# Reshaping a minibinder against a Collimonas DUF1090 protein

The starting design is a 92-residue minibinder with three helices, set against a DUF1090 domain-containing protein from Collimonas. The target sequence may represent just one domain.

Target: MLIAGHAYADTVNCATKANQIQTQIDFAKKAGNINQVAGLEKALKETQQHCTDARQTQRAEEEVRKKQADVDEARQDISKAETKLREAQANGNTKKIEKAQKKLTEKQADLQEEREELRAAQADLSALKN

Starting binder: GELSRGERRALARAILARLRSILSPLLEADPVRAAQVMTEISPALLAAFQDSALLSHEARELYNRVMRVGLEKLEEREEEERRRREGGEEED

Predicted starting complex, target first:
């Protein structure tokens, strides 16, 4: 089942999950995809019986915590790269300075990416609370 | 798993960009076919985005949009066919 089997970043409320499955059912019926309809109707019933908005909120909160940890890890990598740059500068080795600067730039880009991921997870959680 | 989280996200981003480049013109030209293609490939692609909340959201938005436009086109075809049948019978 497409939606029911995708756990990562699937943090929409239960009504939205059910509506997405219903849209898939409607299309499959009109397109004549009979084999798909049976599986989709089972997925809809499973969602209606087992999805709770509290669980979806808990999943979104867990995702925010995970992304915050990823941001913290990226910050540590920047601190390490900054230390290596300072060491290369103190030695005056031009090739080591260039390598350390490139590494720092890469880790800064990694942090920006992790911050974007955290903002996306936070937006998903916020949507569930409204 | 020898790829890092960032490397897996870069691959997923490239896959999503390729999908948009293929699906956007198809959706304009033949929305029903675009929706059929999306239903056939979507399960494998959702797993590819599991390392990124942003890319997973973008992929799901694309999926939902393609499915909605495809469904609307099928509904339009059914309504147009019904109107042609009714209009033709009344004019005879």
């Amino acid at each position: 089942m497409l939606i029911a089997g995708h756990a990562y970043a699937d943090t929409v409320n239960c009504a939205t999950k059910a509506n997405q499955i219903q849209t898939q059912i409607d299309f499959a019926k009109k397109a004549g995809n009979i084999n798909q309809v049976a599986g989709l109707e089972k997925a809809l019933k499973e969602t209606q019986q087992h999805c709770t908005d509290a669980r979806q909120t808990q999943r979104a909160e867990e995702e925010v915590r995970k992304k915050q940890a990823d941001v913290d890890e990226a910050r540590q990598d920047i601190s390490k790269a900054e230390t290596k740059l300072r060491e290369a500068q103190a030695n005056g080795n031009t090739k080591k300075i260039e390598k350390a600067q490139k590494k720092l730039t890469e880790k800064q880009a990694d942090l920006q990416e992790e911050r974007e991921e955290l903002r996306a997870a936070q937006a998903d959680l916020s949507a569930l609370k409204n | 798993g020898e790829l890092s989280r960032g490397e897996r996200r870069a691959l997923a981003r490239a896959i999503l960009a390729r999908l948009r480049s293929i699906l956007s013109p198809l959706l304009e030209a033949d929305p029903v076919r675009a929706a059929q293609v999306m239903t056939e490939i979507s399960p494998a692609l959702l797993a590819a985005f599991q390392d990124s909340a942003l890319l997973s959201h973008e992929a799901r938005e694309l999926y939902n949009r393609v499915m909605r436009v495809g469904l609307e086109k099928l509904e339009e075809r059914e309504e147009e066919e019904r109107r042609r049948r009714e209009g033709g019978e009344e004019e005879d």

The binder's first helix offers Arg5, Arg9 and Arg13 to an acidic patch that includes target Glu113 and Glu114. Its second and third helices gather around target Phe27 and Lys30, while the loop between them reaches target Lys67 and Glu117.

All structures and binding effects here are computed, and none has been tested experimentally. Each variant is compared with the reference, the best design so far. Changes are always in the binder, and target residues are identified as such.

## Alanine 53 to proline

Problem: How does a rigid ring fare at the start of helix 3?

Solution: The change is predicted to be neutral. Proline cannot donate alanine's backbone hydrogen bond to target Glu117, but binder Leu54 supplies one instead. The ring also adds contacts with target Glu63, Lys67 and Ala121, perhaps balancing the exchange. The reference stays.

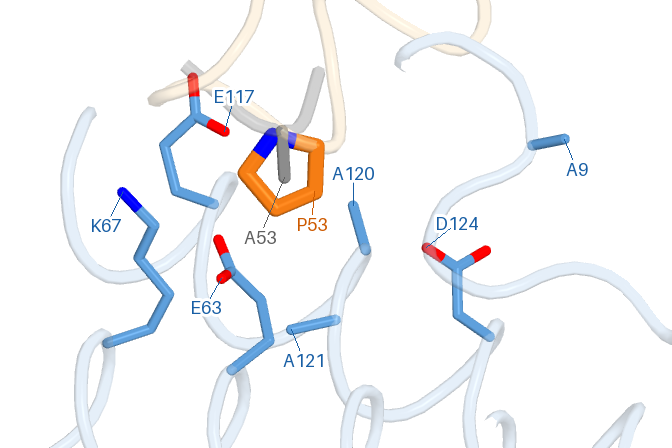
Alanine 53 to proline near target Glu117 and Ala120, with the old side chain gray, the new one orange and target residues blue. Throughout, dashed lines are the polar contacts of just the one model drawn; the text goes by what most predictions agree on, which may be fewer bonds.

## Alanine 35 to glycine

Problem: What does removing a methyl group from helix 2 do?

Solution: By the model, this variant is more likely to bind, and it becomes the reference. Ala35 rests against target Phe27, whereas glycine only grazes it, and binder Pro43 gains contact with target Ile3. Removing the methyl may let the helix settle more comfortably around the aromatic ring.

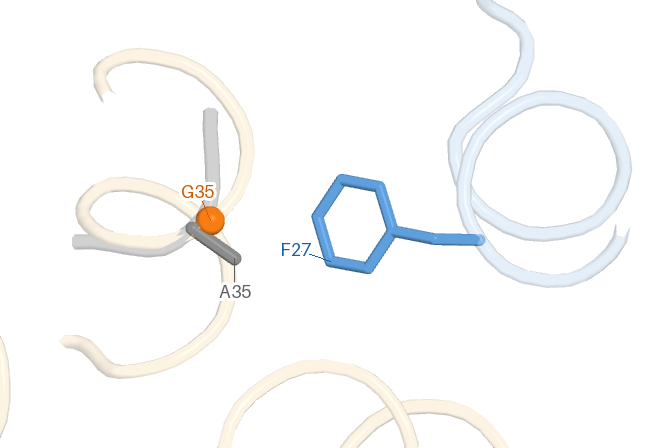
Alanine 35 to glycine beside target Phe27.

## Threonine 39 to isoleucine, leucine 54 to valine

Problem: What comes of branched hydrocarbons at these sites in helices 2 and 3?

Solution: The pair is computed to be favorable and is carried forward. Ile39 keeps threonine's contact with target Phe27 and adds target Gln24, plausibly a better nonpolar fit. The shorter Val54 gives up target Ala120, which binder His57 now touches. Neither change can be credited alone.

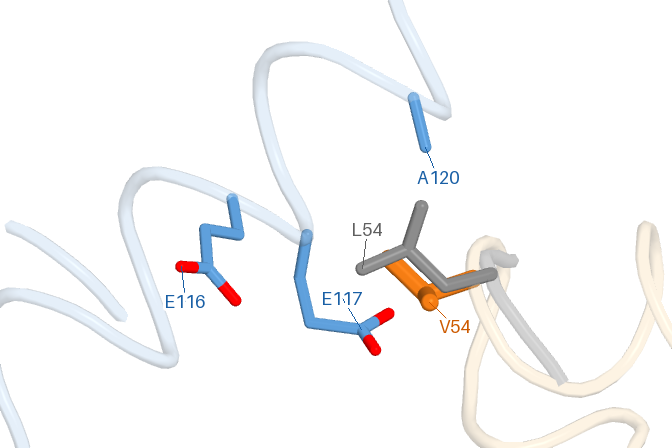
Leucine 54 to valine near target Glu116, Glu117 and Ala120.

## Arginine 9 to glutamine, isoleucine 39 to valine, glutamate 40 to aspartate

Problem: What happens when three side chains get shorter?

Solution: Predicted binding is essentially unchanged, so the reference stands. Gln9 loses the salt bridges to target Glu113 and Glu114, but also removes a positive charge near target Lys67. Val39 keeps isoleucine's partners, and Asp40 hydrogen-bonds to target Gln36. Gains and losses may cancel.

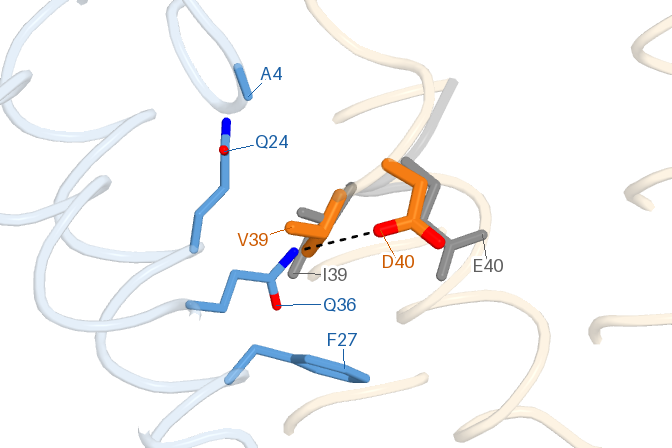
Isoleucine 39 to valine and glutamate 40 to aspartate near target Gln24, Phe27 and Gln36.

## Valine 54 to isoleucine

Problem: Does one extra carbon matter early in helix 3?

Solution: The model finds no real difference. Both side chains lie against target Glu116 and Glu117, so the added carbon finds no new partner. Valine remains.

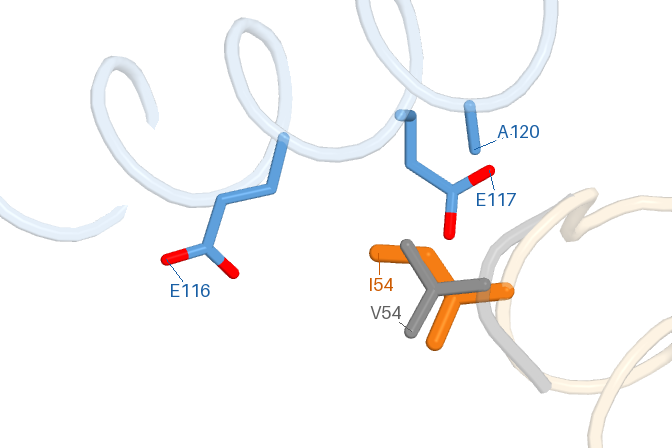
Valine 54 to isoleucine near target Glu116 and Glu117.

## Alanine 53 to tryptophan, valine 54 to histidine

Problem: How do two neighboring aromatic rings fare?

Solution: Together they are predicted to be deleterious and are dropped. Trp53 adds contacts, including a hydrogen bond to target Asp124, while His54 leaves target Glu116. Elsewhere, binder Arg5 loses its salt bridge to target Glu73, and binder Asp51 its backbone bond to target Lys67. The bulk may pry nearby contacts apart.

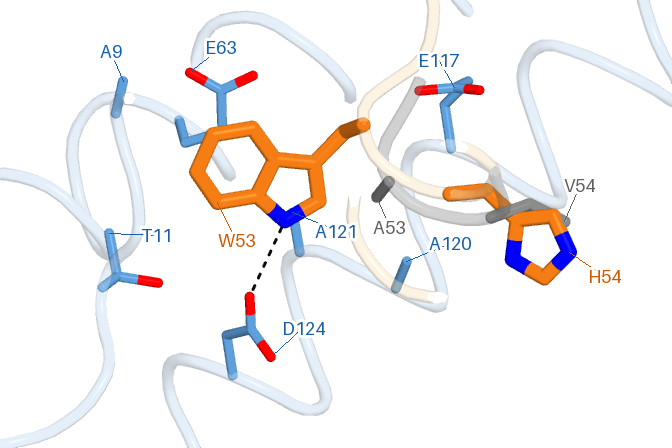
Alanine 53 to tryptophan and valine 54 to histidine near target Glu117, Ala120 and Asp124.

## Proline 43 to threonine, serine 56 to valine, glycine 70 to tryptophan

Problem: What follows from one change in helix 2 and two in helix 3?

Solution: This variant is far less likely to bind, by the model, and is discarded. Positions 43 and 56 make little or no target contact before or after. Trp70 presses against target Phe27, which glycine only brushes, while binder Ala53 and His57 lose target Ala120. Crowding by tryptophan is plausible, though not isolated.

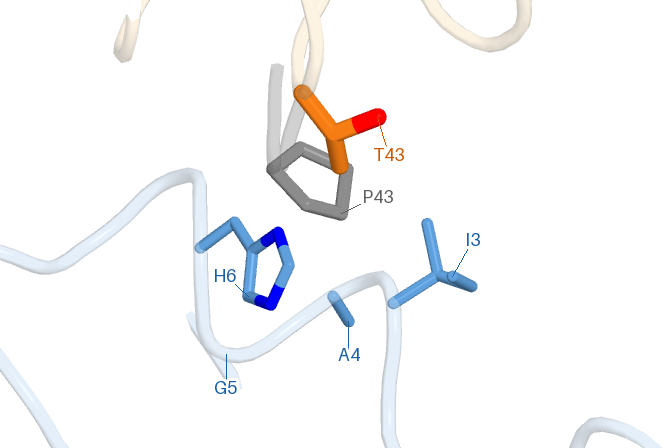
Proline 43 to threonine near target Ile3 and His6.

## Serine 52 to methionine

Problem: What does a longer, nonpolar side chain do in the loop?

Solution: It is computed to be unfavorable, so serine stays. Its hydroxyl hydrogen-bonds to target Glu117, whereas methionine finds no lasting partner. The binder shifts, and its Asp51 and Ala53 lose their backbone bonds to the target. Serine probably positions this whole stretch.

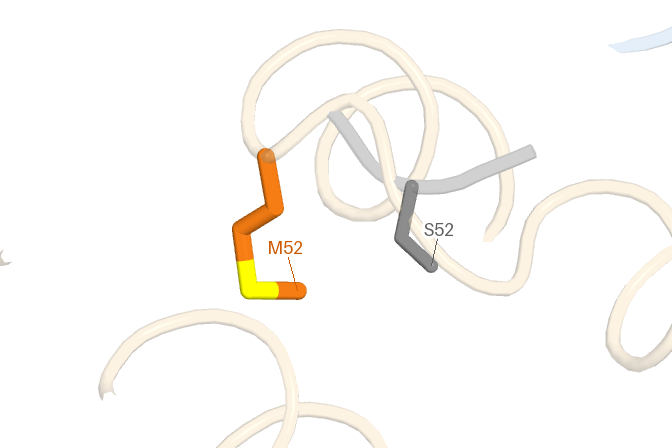
Serine 52 to methionine, with the old binder overlaid on the new pose and no target residue close enough to show.

## Arginine 9 to asparagine, serine 42 to leucine, glutamate 78 to aspartate

Problem: How does a change in each helix add up?

Solution: The model rates the combination less likely to bind, and it is set aside. Asn9 loses all of arginine's contacts, and binder Arg5 loses target Asp70 and Glu73. Leu42 reaches target Tyr8, while Asp78 keeps the salt bridge to target Lys30 without the packing. Since the Gln9 variant is tolerated, losing arginine may not be the whole explanation.

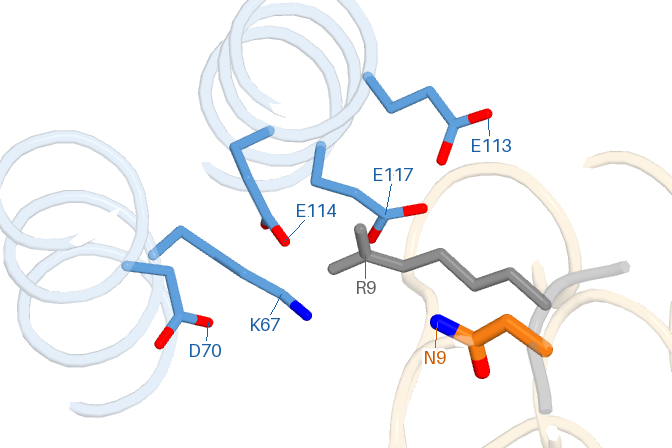
Arginine 9 to asparagine near target Lys67, Glu113 and Glu114.

## Proline 43 to threonine, leucine 71 to glutamine, glutamate 75 to lysine

Problem: What is the effect of two polar substitutions and a charge reversal?

Solution: Their predicted effect is neutral, leaving the reference in place. Gln71 retains target Phe27 but loses Asp26 and Lys30 there, and Lys75 also leaves target Lys30. Thr43 now hydrogen-bonds to the backbone of target Ile3, which may compensate.

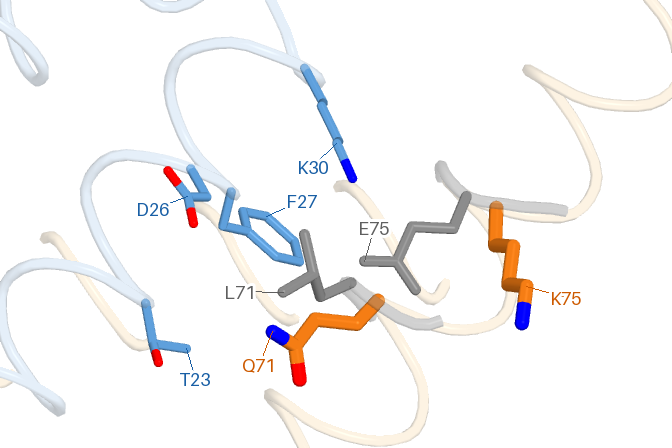
Leucine 71 to glutamine and glutamate 75 to lysine near target Asp26, Phe27 and Lys30.

## Valine 32 to proline, glutamate 75 to aspartate, glutamate 78 to glutamine

Problem: What results from a proline in helix 2 and altered acids in helix 3?

Solution: The variant is about as likely to bind as the reference, by the model, and is not kept. Pro32, like valine, only skims target Phe27. Gln78 gives up the salt bridge to target Lys30 and Asp75 forms one, suggesting that either position can supply the charge.

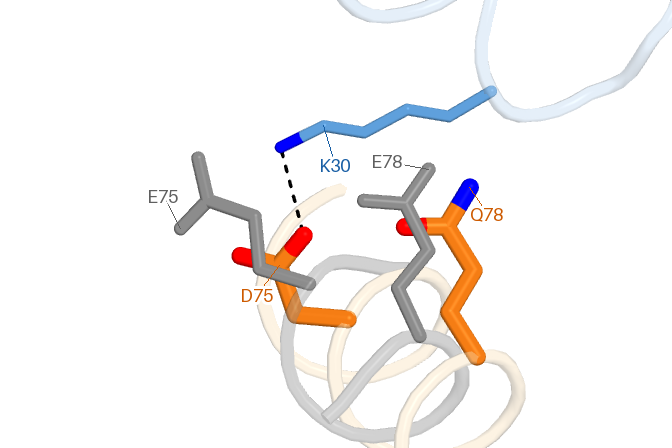
Glutamate 78 to glutamine and glutamate 75 to aspartate beside target Lys30.

## Glutamine 36 to glutamate, tyrosine 63 to arginine, asparagine 64 to aspartate

Problem: How do three new charges fare in helices 2 and 3?

Solution: The set is predicted to be beneficial and becomes the reference. Glu36 stays against target Phe27 and adds a backbone hydrogen bond with target Gln36. Arg63 trades tyrosine's bond to target Gln24 for contact with target Gln20, which position 64 still only brushes. Binder Ile39 extends to target Gln36 and Leu40, and binder Arg9 forms a salt bridge with target Glu117. The gain may reflect better overall seating.

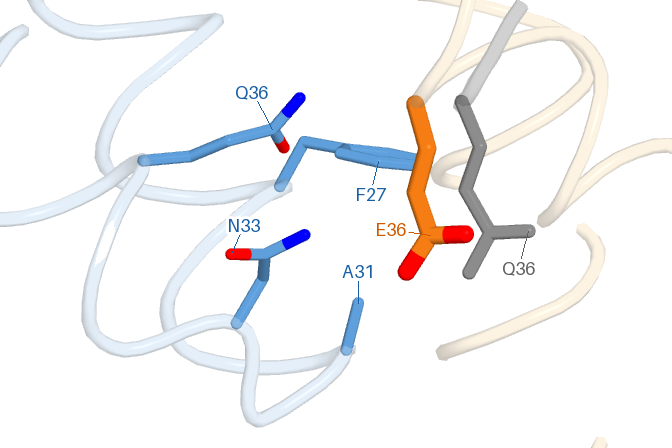
Glutamine 36 to glutamate near target Phe27, Asn33 and Gln36.

## Leucine 46 to glutamate, alanine 53 to proline, leucine 71 to methionine

Problem: What do an acid, a ring and a flexible chain do together?

Solution: They are computed to make little difference and are not retained. Glu46 still touches target Tyr8, and Met71 keeps target Phe27 and Lys30 while adding target Asp26. Pro53 again gives up its backbone bond to target Glu117, and binder position 54 again supplies one.

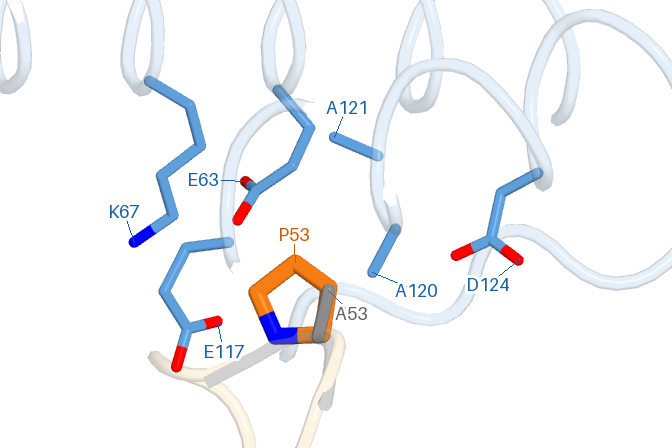
Alanine 53 to proline near target Lys67, Glu117 and Ala120.

## Glycine 35 to asparagine

Problem: How does an amide side chain fare here in helix 2?

Solution: The change is predicted to be deleterious, so glycine remains. Asn35 makes fuller contact with target Phe27, but binder Glu36 loses that ring, and binder Leu71 and Glu78 lose their packing against target Lys30. As with alanine, a side chain here seems to get in the way.

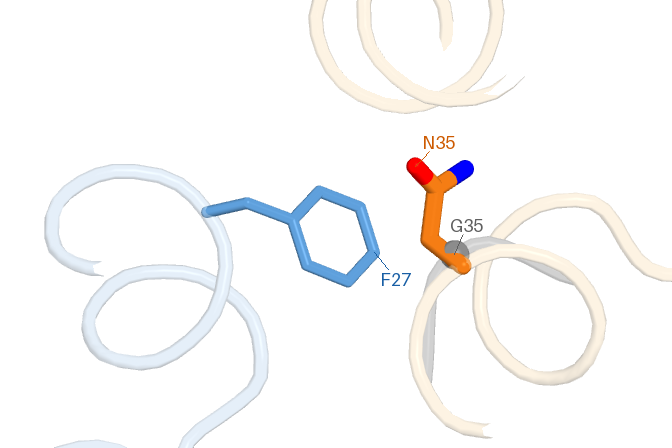
Glycine 35 to asparagine beside target Phe27.

## Isoleucine 39 to histidine, alanine 47 to tyrosine

Problem: What do two aromatic side chains bring to helix 2?

Solution: Binding becomes less likely in the model, and neither is kept. His39 holds target Gln36 and Leu40 but loses target Gln24 and Phe27. Tyr47 touches target Ile3, while binder Glu36 and Glu40 lose their bonds to target Gln36. A flat, polar ring may fill isoleucine's space poorly, though tyrosine could share responsibility.

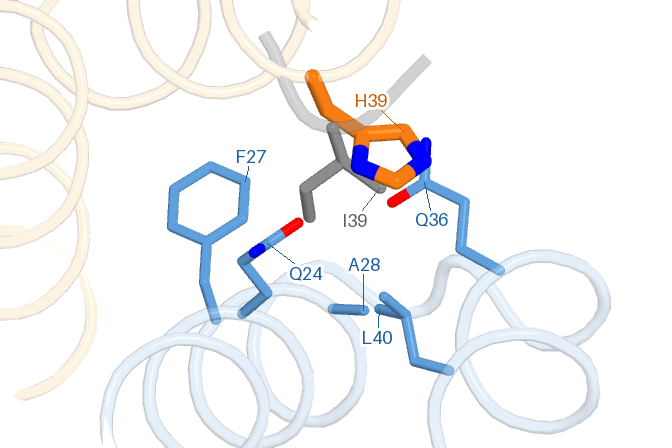
Isoleucine 39 to histidine among target Gln24, Phe27, Gln36 and Leu40.

## Arginine 63 to lysine, leucine 74 to methionine

Problem: How do two conservative swaps in helix 3 fare?

Solution: The pair is computed to be unfavorable and is dropped. Lys63 moves from target Gln20 to target Gln24, while Met74 keeps all of leucine's partners. Binder Arg9 loses its salt bridge to target Glu117, and binder Glu36 loses target Phe27. These contacts do not reveal which swap matters.

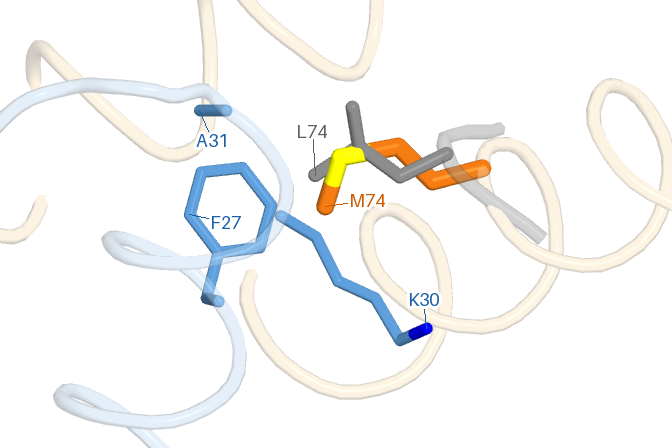
Leucine 74 to methionine near target Phe27, Lys30 and Ala31.

## Valine 54 to arginine, leucine 74 to threonine, glutamate 75 to aspartate

Problem: What follows from changing both ends of helix 3?

Solution: The model predicts a deleterious effect, so the reference holds. Arg54 and Asp75 gain salt bridges to target Glu116 and Lys30, respectively, but Thr74 loses target Phe27 and Ala31. Exposed charge pairs may not repay that lost nonpolar packing.

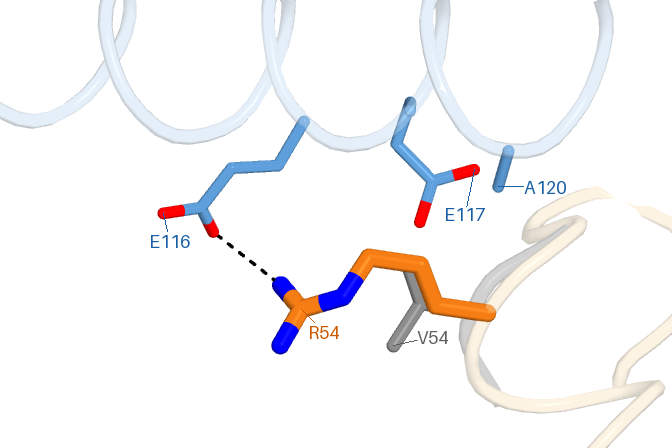
Valine 54 to arginine near target Glu116 and Glu117.

## Glutamate 40 to asparagine, glutamine 50 to leucine

Problem: What happens when helix 2 loses an acid and the loop loses an amide?

Solution: The result is computed to be strongly unfavorable and is discarded. Asn40 preserves the hydrogen bond to target Gln36. Leu50, however, cannot reproduce glutamine's bond to the backbone of target Ala9 and nearly leaves target Tyr8. The binder shifts, suggesting a lost loop anchor, although the changes are not tested separately.

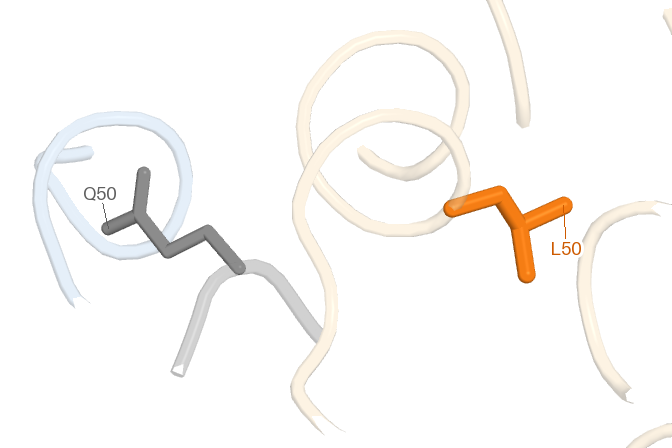
Glutamine 50 to leucine, with the old binder superimposed on the new pose and no target residue near enough to show.

## Arginine 13 to glutamate

Problem: What does reversing a charge in helix 1 do?

Solution: The reversal is predicted to be neutral, and arginine stays. The salt bridge to target Glu113 disappears, and glutamate finds no stable partner. That bridge apparently contributes little, perhaps because binder Arg9 also serves this acid.

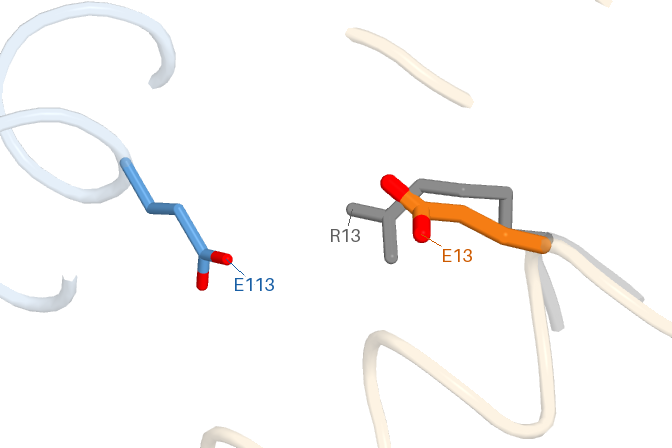
Arginine 13 to glutamate near target Glu113.

## What this target wants from a binder

The best design carries Gly35, Glu36, Ile39, Val54, Arg63 and Asp64. By the model, it is far more likely to bind than the start, and its interface is confidently predicted.

Final binder: GELSRGERRALARAILARLRSILSPLLEADPVRAGEVMIEISPALLAAFQDSAVLSHEARELRDRVMRVGLEKLEEREEEERRRREGGEEED

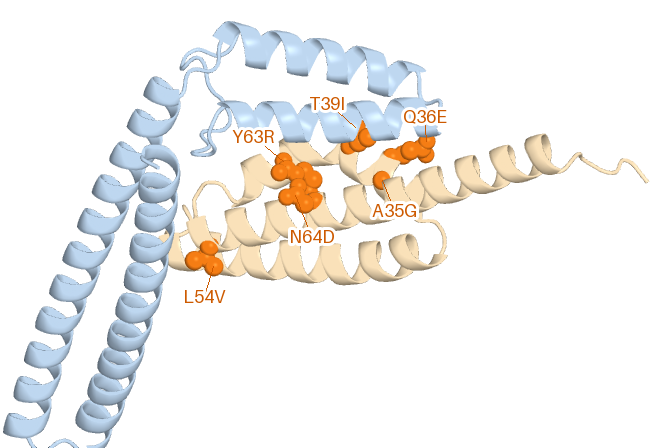
The final complex, with the target pale blue, the binder pale orange and side chains that differ from the start as orange spheres.

The predictions favor a close, uncrowded fit around target Phe27. That means glycine at binder position 35, a branched hydrocarbon at 39, and nonpolar support from Met67, Leu71 and Leu74, with 71 tolerating substitutes. Glu36, Arg63 and Asp64 are favored as a set.

In the binder's loop, they favor the hydrogen-bonding side chains of Gln50 and Ser52, followed by compact residues at 53 and 54. Charge is more negotiable. Binder Arg5 and Arg9 meet the acidic patch and Glu78 pairs with target Lys30, but variants lacking Arg9, Arg13 or Glu78 can hold level.

The models argue against a side chain at binder position 35 and against nonpolar replacements for the loop's hydrogen bonders. Large rings at 39, 53, 54 or 70 also warrant caution, though each is seen only alongside other changes. Against this target, a new contact can come at the expense of those already holding the binder in place.